# Substitutions in a minibinder against Naegleria eIF5A

The target is eukaryotic translation initiation factor 5A (eIF5A) from Naegleria.

Target sequence: MSQTHPVQVGTLKKGSYVVVQGRACKIDDYSTSKPGKHGSAKMHIVGVDIFTGKKYEAIAPTSANMDCPFVVKKEYPLMDVSDDGYLTLLTETGDERCDIQVQNSELLNRIKSSFGEDQDVKIITISAMGQEQVMDMKIE

Starting minibinder sequence: GRRRRSRGDERRERQRKIAELKIYLRALRKIIRRIENSPNRNSPENREHLRRLRRRYRVALRRLRALQ

Computed backbone of the complex, before any changes:
């Protein structure tokens, strides 16, 4: 099962997803340079790991390919939240899942607060390259 | 600028929310019944858990009735 697909470097833009140093990243910044009068153009990419927020850099010719991850966002109604940050979520099939823990403590506090005030909370997850994480919430 | 909504758009959105709440309530009832039928349903942890889920059920049911 393919986790990535190749894309020509020169077509990448801010907001594109790309694998940098084995990490699923979103491009935060880039620049193009030509190292000498006769050198080929190089693209300098700064990617932010979509799961950890750490920055990674890559340099590649604009004519080369780089791997780009398939990124899936999903939205789940929240049914419960435990003190240790595990969520009970309503799945697409109408079943519950309780296997995902919120990693970001600030987000967890927002979720607990909104849910404790009986708000209609939706949980947003991102999946890529065999990883899944709770990334955001919204109130509807 | 707030986007204007047609009468048909509002009805469709309301019906989607009703359907979602019905599925949500069914799932909550399943979880509640699972705990109620467990041998340790009266533990302090499960009593508190049931209280939270039952409150959640009441809130969701109120929302559903307000849309109907």
């Amino acid at each position: 099962m393919s986790q990535t697909h190749p894309v020509q470097v020169g077509t990448l833009k801010k907001g594109s997803y790309v694998v940098v140093q084995g990490r699923a990243c979103k491009i935060d910044d880039y620049s193009t340079s030509k190292p000498g009068k006769h050198g080929s153009a190089k693209m300098h990419i700064v990617g932010v790991d979509i799961f950890t927020g750490k920055k990674y850099e890559a340099i590649a010719p604009t004519s080369a390919n780089m791997d780009c991850p398939f990124v899936v966002k999903k939205e789940y109604p929240l049914m419960d939240v435990s003190d240790d940050g595990y969520l009970t979520l309503l799945t697409e099939t109408g079943d519950e899942r309780c296997d995902i823990q919120v990693q970001n403590s600030e987000l967890l506090n927002r979720i607990k607060s909104s849910f404790g005030e009986d708000q209609d909370v939706k949980i947003i997850t991102i999946s890529a390259m065999g990883q899944e994480q709770v990334m955001d919430m919204k109130i509807e | 600028g707030r986007r204007r909504r047609s009468r048909g758009d509002e009805r469709r959105e309301r019906q989607r929310k009703i359907a979602e709440l019905k599925i949500y309530l069914r799932a909550l009832r399943k979880i509640i019944r699972r705990i109620e039928n467990s041998p340790n349903r009266n533990s302090p942890e499960n009593r508190e858990h049931l209280r939270r889920l039952r409150r959640r059920y009441r809130v969701a049911l109120r929302r559903l009735r307000a849309l109907q």

All structures and binding effects here are computed estimates that only experiments could confirm.

## Trial 1

Binder Y24 packs against target P77, L78, M79 and L90 and hydrogen-bonds to the L78 backbone, while binder R63 rests on target D120. Should a variant with Y24R and R63K be prioritized for making?

No; predicted binding falls sharply, and the starting design remains the current lead. The variant has no reliable placement on the target. Arginine plausibly suits this nonpolar patch less well than an aromatic ring, although the trial does not separate the two substitutions.

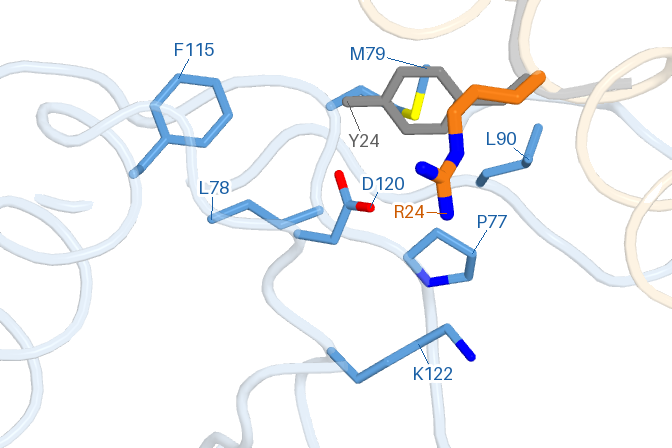
Y24R near target P77, L78, M79 and L90, with the old side chain gray, the new one orange and target residues blue. Only one of the repeated predictions is pictured each time, with dashes for its possible hydrogen bonds; only those that persist from model to model count as bonds in the text.

## Trial 2

Binder H49 hydrogen-bonds to target D80, and binder R62 has no stable partner. How should the variant with H49S and R62E rank against the current lead?

Below it in predicted binding. The shorter serine only grazes target D80, and binder Y24 loses its contacts with target P77 and L78. Binder E45 gains packing and a backbone hydrogen bond at target D83, but this brings two negative charges together. The interface seems to shift unfavorably, through either substitution or both.

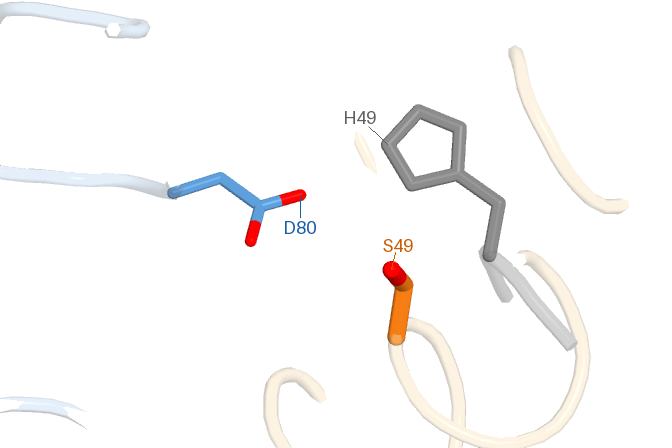
H49S beside target D80.

## Trial 3

Binder L28 lies against target M79, and binder R55 forms a salt bridge with target D118. How does the variant with L28F and R55W bind compared with the current lead?

It is predicted to bind far more weakly. No dependable complex emerges, so there are no new contacts to read. Both substitutions introduce rigid aromatic rings, and either might fit poorly where a more flexible chain sat.

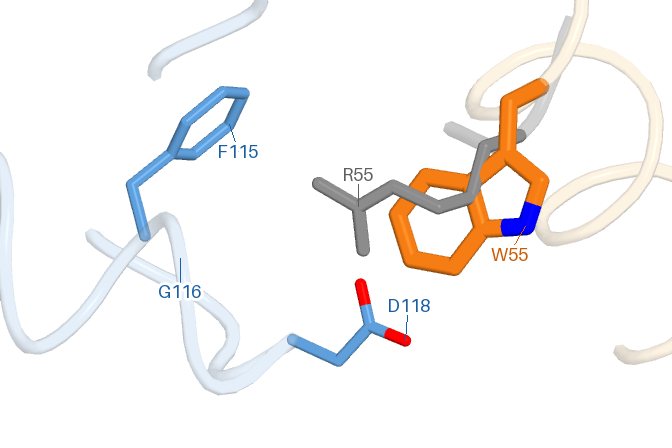
R55W with target F115, G116 and D118.

## Trial 4

On the binder's first helix, I31 touches target M79 and E96; on its second, L53 touches target D80. Does the combination of I31M and L53G deserve priority?

No; expected binding drops steeply, and the binder's position becomes uncertain. Glycine removes a packing side chain and tends to destabilize helices, while methionine replaces a branched chain with a more flexible one. Either could contribute.

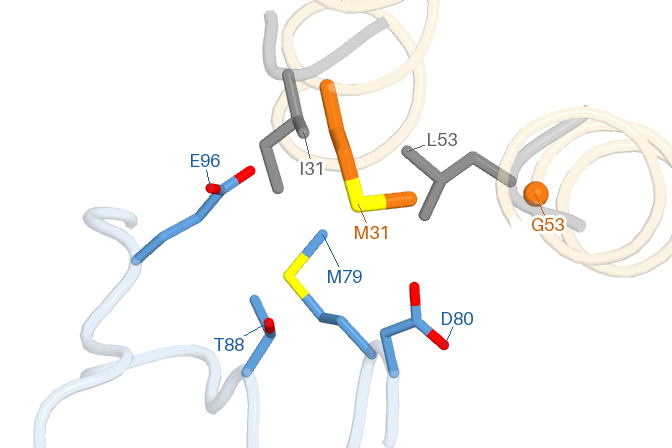
I31M and L53G with target M79, D80, T88 and E96.

## Trial 5

Binder Y24 covers target P77, L78, M79 and L90 and bonds to the L78 backbone. Binder A27, a helical turn away, also touches target M79. Where should the variant with Y24F and A27T rank?

Far below the current lead in computed binding, with no convincing bound arrangement. Phenylalanine keeps the ring but lacks the hydrogen-bonding hydroxyl, and threonine adds a polar branch in place of a methyl group. A lost bond, crowding or both may be responsible.

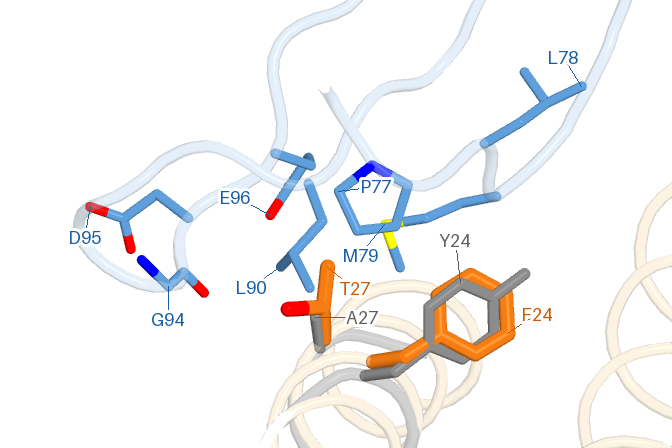
Y24F and A27T, overlaid on the earlier design's pose, near target P77, L78, M79 and L90.

## Trial 6

Binder L28 packs against target M79. How does binding with L28F alone compare with that of the current lead?

It is much weaker in the prediction. The phenylalanine still meets target M79, but binder K30 loses its salt bridge to target E96. The ring may alter how the first helix sits, so keeping a hydrophobic contact does not guarantee a good fit. This substitution could be enough to explain trial 3.

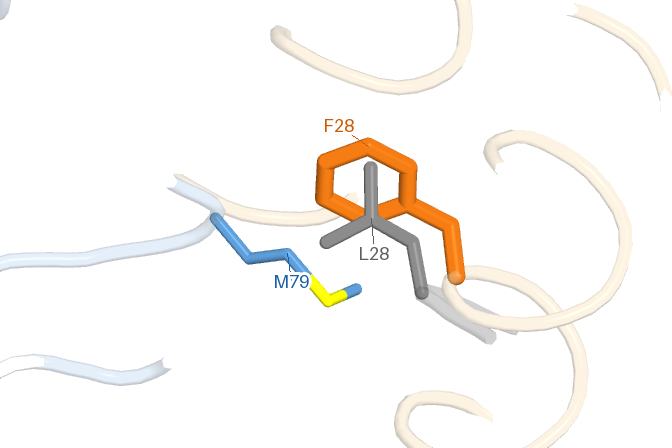
L28F beside target M79.

## Trial 7

Binder R34 and R55 form salt bridges with target E96 and D118, respectively. Should R34Y with R55N be high on the list to make?

No; modelled binding falls a long way, and the variant cannot be placed reliably. Neither new side chain is charged, so weaker attraction to these acidic residues is a reasonable inference, though each position's share is unknown.

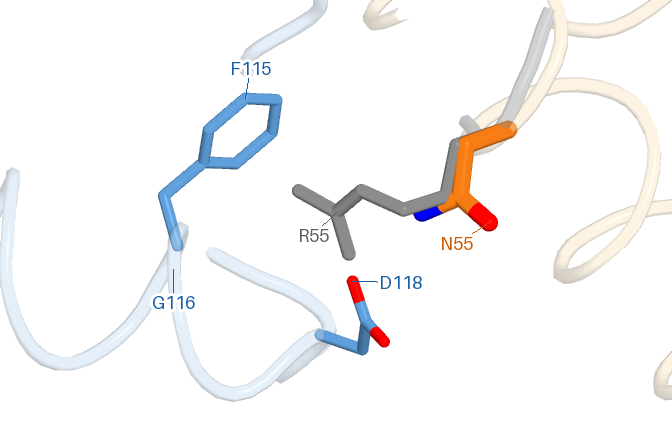
R55N, overlaid on the earlier design's pose, with target F115, G116 and D118.

## Trial 8

Binder Y24 spans target P77, L78, M79 and L90, and binder L28 shares the M79 contact. How should the variant with Y24H and L28Y be ranked against the current lead?

Lower in expected binding. The histidine touches only target M79 and lacks the bond to the L78 backbone. The new tyrosine packs against target M79 and bonds to its backbone, while binder A27 loses contact with that residue. The added bond may soften the loss, but apparently cannot replace the original tyrosine's broad coverage.

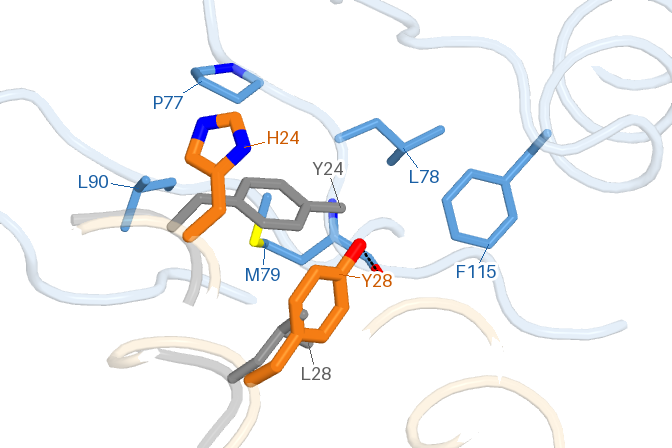
Y24H and L28Y with target P77, L78, M79 and L90.

## Trial 9

The methyl group of binder A27 sits against target M79. How does the A27V variant bind relative to the current lead?

Far more weakly, by prediction, and no trustworthy complex is found. Valine is still nonpolar, so its shape is the likely problem: the branched side chain may hold the helix off the target, and it also favors helices less than alanine does.

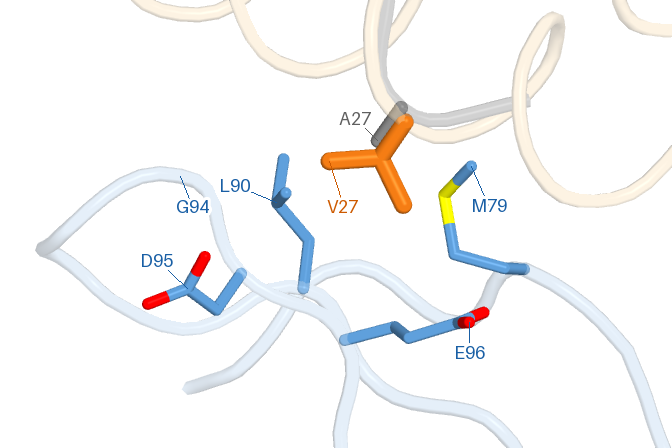
A27V with target M79, L90, G94, D95 and E96.

## Trial 10

Binder I23 rests on target L90, and binder R55 pairs with the charge of target D118. Where does the variant with I23V and R55H belong relative to the current lead?

Above it in predicted binding, so both substitutions are carried forward. The valine touches target G94 as well as L90, and the histidine hydrogen-bonds to target D118. The smaller valine may allow a closer fit, though neither substitution can be credited alone. A salt bridge from binder position 55 appears dispensable.

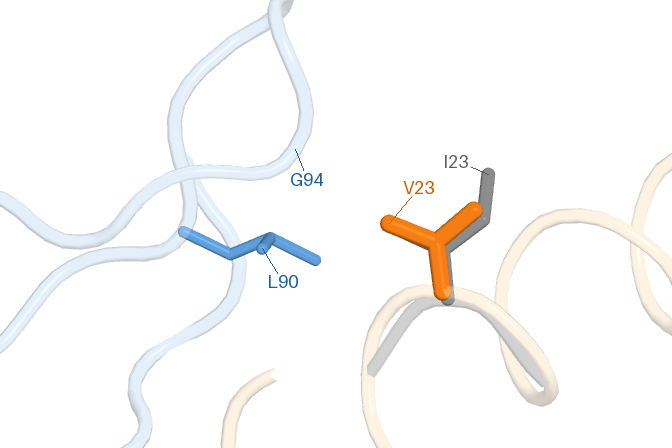
I23V with target L90 and G94.

## Trial 11

Binder Y24 still contacts target P77, L78, M79 and L90, including the L78 backbone, and binder L28 meets target M79. Is Y24L with L28V worth prioritizing?

No; computed binding drops heavily, leaving the docking unresolved. Both replacements are hydrophobic but smaller, and leucine has no hydroxyl. Together they probably lack the reach to cover the surface around target M79.

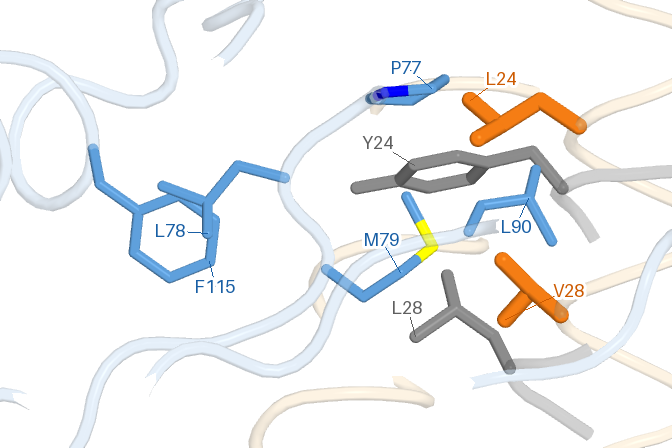
Y24L and L28V with target P77, L78, M79 and L90.

## Trial 12

Binder A60 makes no lasting target contact, while binder R63 lies against target D120 and hydrogen-bonds to the backbone of target D118. How should the variant with A60M and R63K rank?

Above the current lead in modelled binding, and both substitutions are kept. The methionine reaches target M79, and the lysine retains the arginine's contacts while adding a salt bridge to target D120. Either gain could explain the result.

Other contacts shift too. Binder A27 gains packing with target L90, and binder H49 with target D80 and T88. Binder V23 leaves target L90 and G94, and binder Y24 loses its bond to target L78.

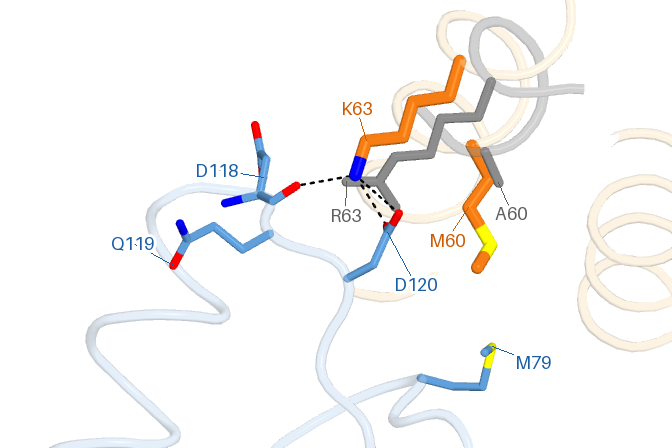
R63K and A60M with target M79, D118, Q119 and D120.

## Trial 13

Binder R34 forms a salt bridge with target E96. Binder R52 packs and pairs with target D80 and bonds to the backbone of target V81. How does the variant with R34K and R52Q bind compared with the current lead?

It is expected to bind much more weakly. The binder docks differently, and neither new residue holds a target contact. Lysine preserves the charge, so arginine's reach and hydrogen-bonding geometry may matter at binder position 34, but the glutamine could also contribute.

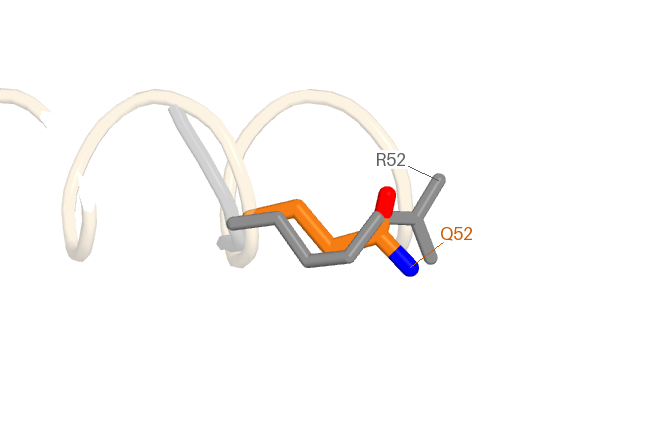
R52Q, with the earlier binder overlaid on the variant's pose and no target residue near enough to draw.

## Trial 14

Binder Y24 now touches target P77 and L90. Binder R56 lies against target F115, bonds to the target's Q119 backbone and forms a salt bridge with its D120. Should Y24K with R56Y take priority?

No; predicted binding falls greatly. The lysine touches target P77 and M79 and pairs with D120, while the tyrosine touches target M79 and F115 and bonds to the L78 backbone. Binder H49 loses target T88, and binder L53 loses target M79. Ring and charge have roughly traded helices, and the new contacts seem to be poor replacements for the old.

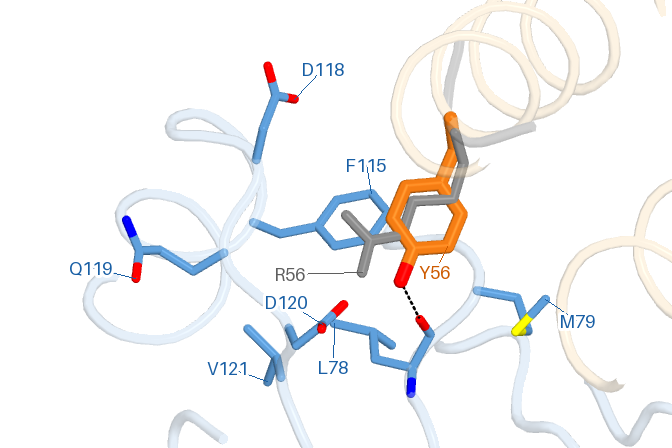
R56Y with target L78, M79, F115, Q119 and D120.

## Trial 15

Binder K30 pairs with target D95 and E96 in the starting design, but has no persistent partner in the current lead. How should the K30T variant rank against that lead?

Higher in computed binding, so K30T is carried forward. The threonine has no persistent partner either. Binder V23 regains target L90 and G94, and binder Y24 regains its bond to target L78, while the packing that binder A27 and H49 gained in trial 12 disappears. A small reseating may help, but no direct contact explains the gain.

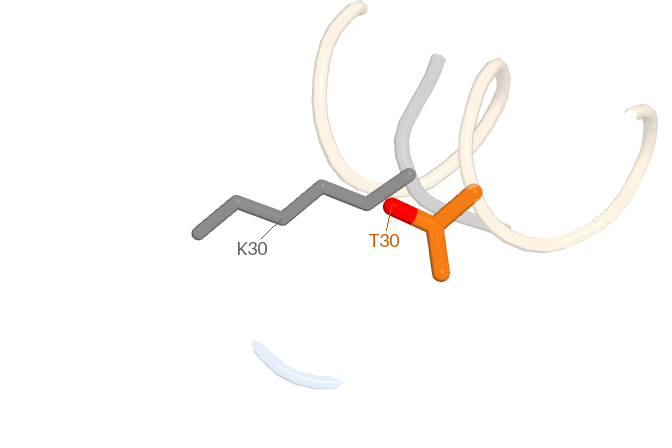
K30T, with no target residue near enough to draw.

## Trial 16

Binder R56 engages target F115, the Q119 backbone and the charge of D120. How does the R56L variant compare with the current lead?

Its predicted binding is far weaker, with no credible placement on the target. Leucine offers nonpolar packing, but its side chain can form neither a hydrogen bond nor a salt bridge. This site seems to need arginine's combination of length and a charged tip, consistent with trial 14.

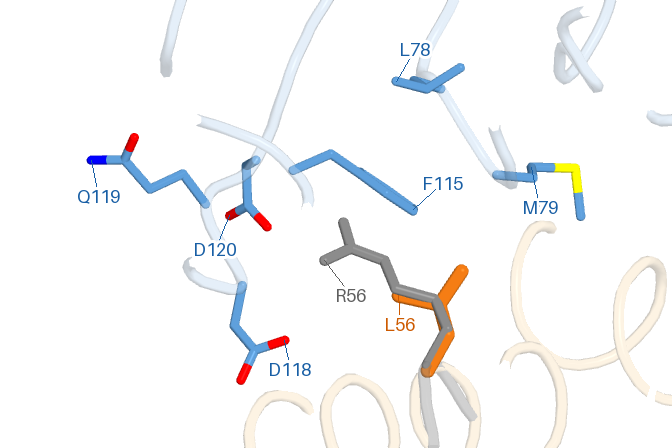
R56L, overlaid on the earlier design's pose, near target F115, Q119 and D120.

## Trial 17

Binder L28 touches target M79, and binder K63 packs and forms a salt bridge with target D120. Should L28Y with K63E be made ahead of the current lead?

No; expected binding is much lower. The binder adopts another pose in which neither new residue keeps a target contact. In the original arrangement, glutamate would probably repel target D120, and tyrosine might fit poorly, as phenylalanine seems to in trial 6.

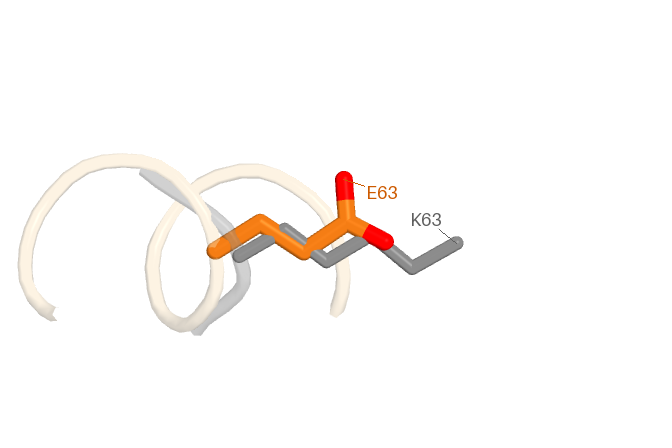
K63E, with the earlier binder overlaid on the variant's pose and no target residue within drawing range.

## Trial 18

Binder R52 forms a salt bridge with target D80. Where should the R52K variant rank?

About level with the current lead in predicted binding, so the arginine stays. The lysine makes no stable target contact. This suggests that the salt bridge contributes little, or that a positive charge nearby is enough.

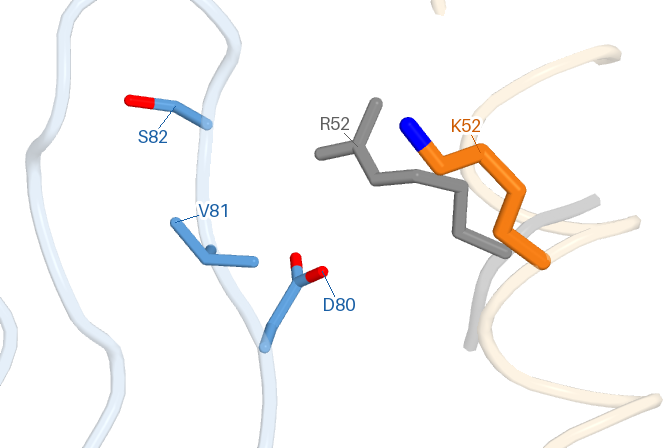
R52K with target D80, V81 and S82.

## Trial 19

Binder R34 and R52 pair with target E96 and D80, respectively. How does the variant with R34Y and R52M bind compared with the current lead?

Far more weakly in the model. The binder sits differently, with neither replacement steadily engaged. Since trial 18 tolerates losing the bridge from binder R52, suspicion falls on R34Y, although methionine also removes a charge that lysine preserves.

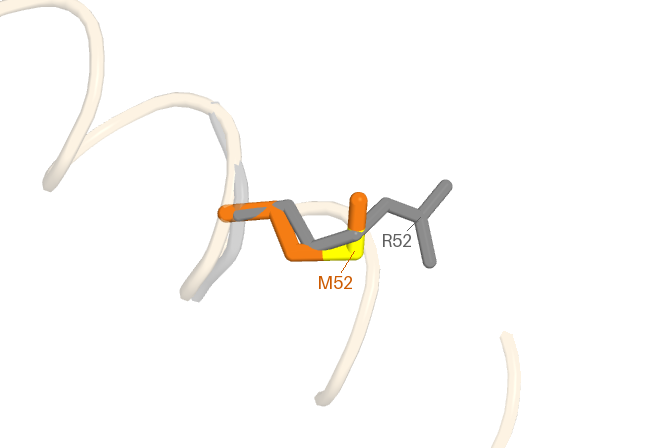
R52M, with the earlier binder overlaid on the variant's pose and no target residue close enough to show.

## The final design and what the target favors

The best design carries I23V, K30T, R55H, A60M and R63K. It is predicted to bind far better than the starting design, and its interface is modelled with confidence.

Final sequence: GRRRRSRGDERRERQRKIAELKVYLRALRTIIRRIENSPNRNSPENREHLRRLRHRYRVMLRKLRALQ

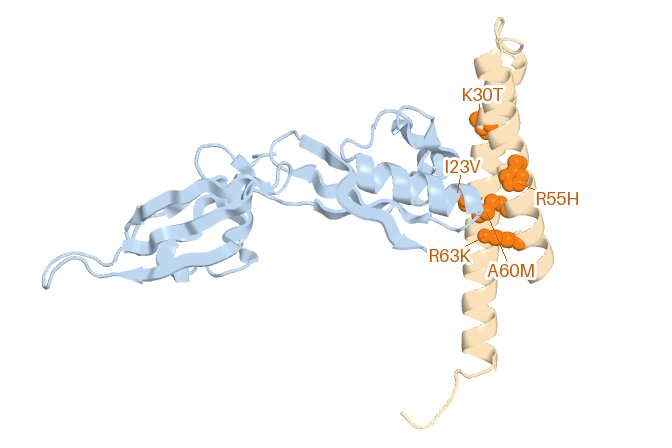
The final complex, with the target pale blue, the binder pale orange and side chains that differ from the start as orange spheres.

On the binder's first helix, the predictions favor a closely fitted nonpolar face of Y24, A27, L28 and I31 around target M79. The tyrosine also reaches target P77, L90 and the L78 backbone, and every variant replacing it fares worse, though always with a second substitution present. Single substitutions support keeping binder position 27 very small and choosing leucine over phenylalanine at 28. Valine is accommodated at binder position 23, and threonine is preferred to lysine at 30 despite making no steady contact.

Around that patch, the predictions favor positive or hydrogen-bonding partners for the target's acidic residues. Binder R56, which engages target F115, Q119 and D120, has the clearest support. Paired substitutions point to binder R34 facing target E96, binder H49 facing target D80, binder H55 facing target D118 and binder K63 facing target D120. Binder position 52 accepts arginine or lysine, and binder L53 and V59 add packing against target D80 and D118. Binder M60 has an uncertain role, since its contact with target M79 does not persist in the final model.

The predictions argue against added bulk at binder positions 27 and 28 and against replacing binder R56 with an uncharged side chain. With less certainty, they also disfavor giving up the binder's Y24 or R34, putting glycine in its second helix, or placing an acidic residue opposite target D120.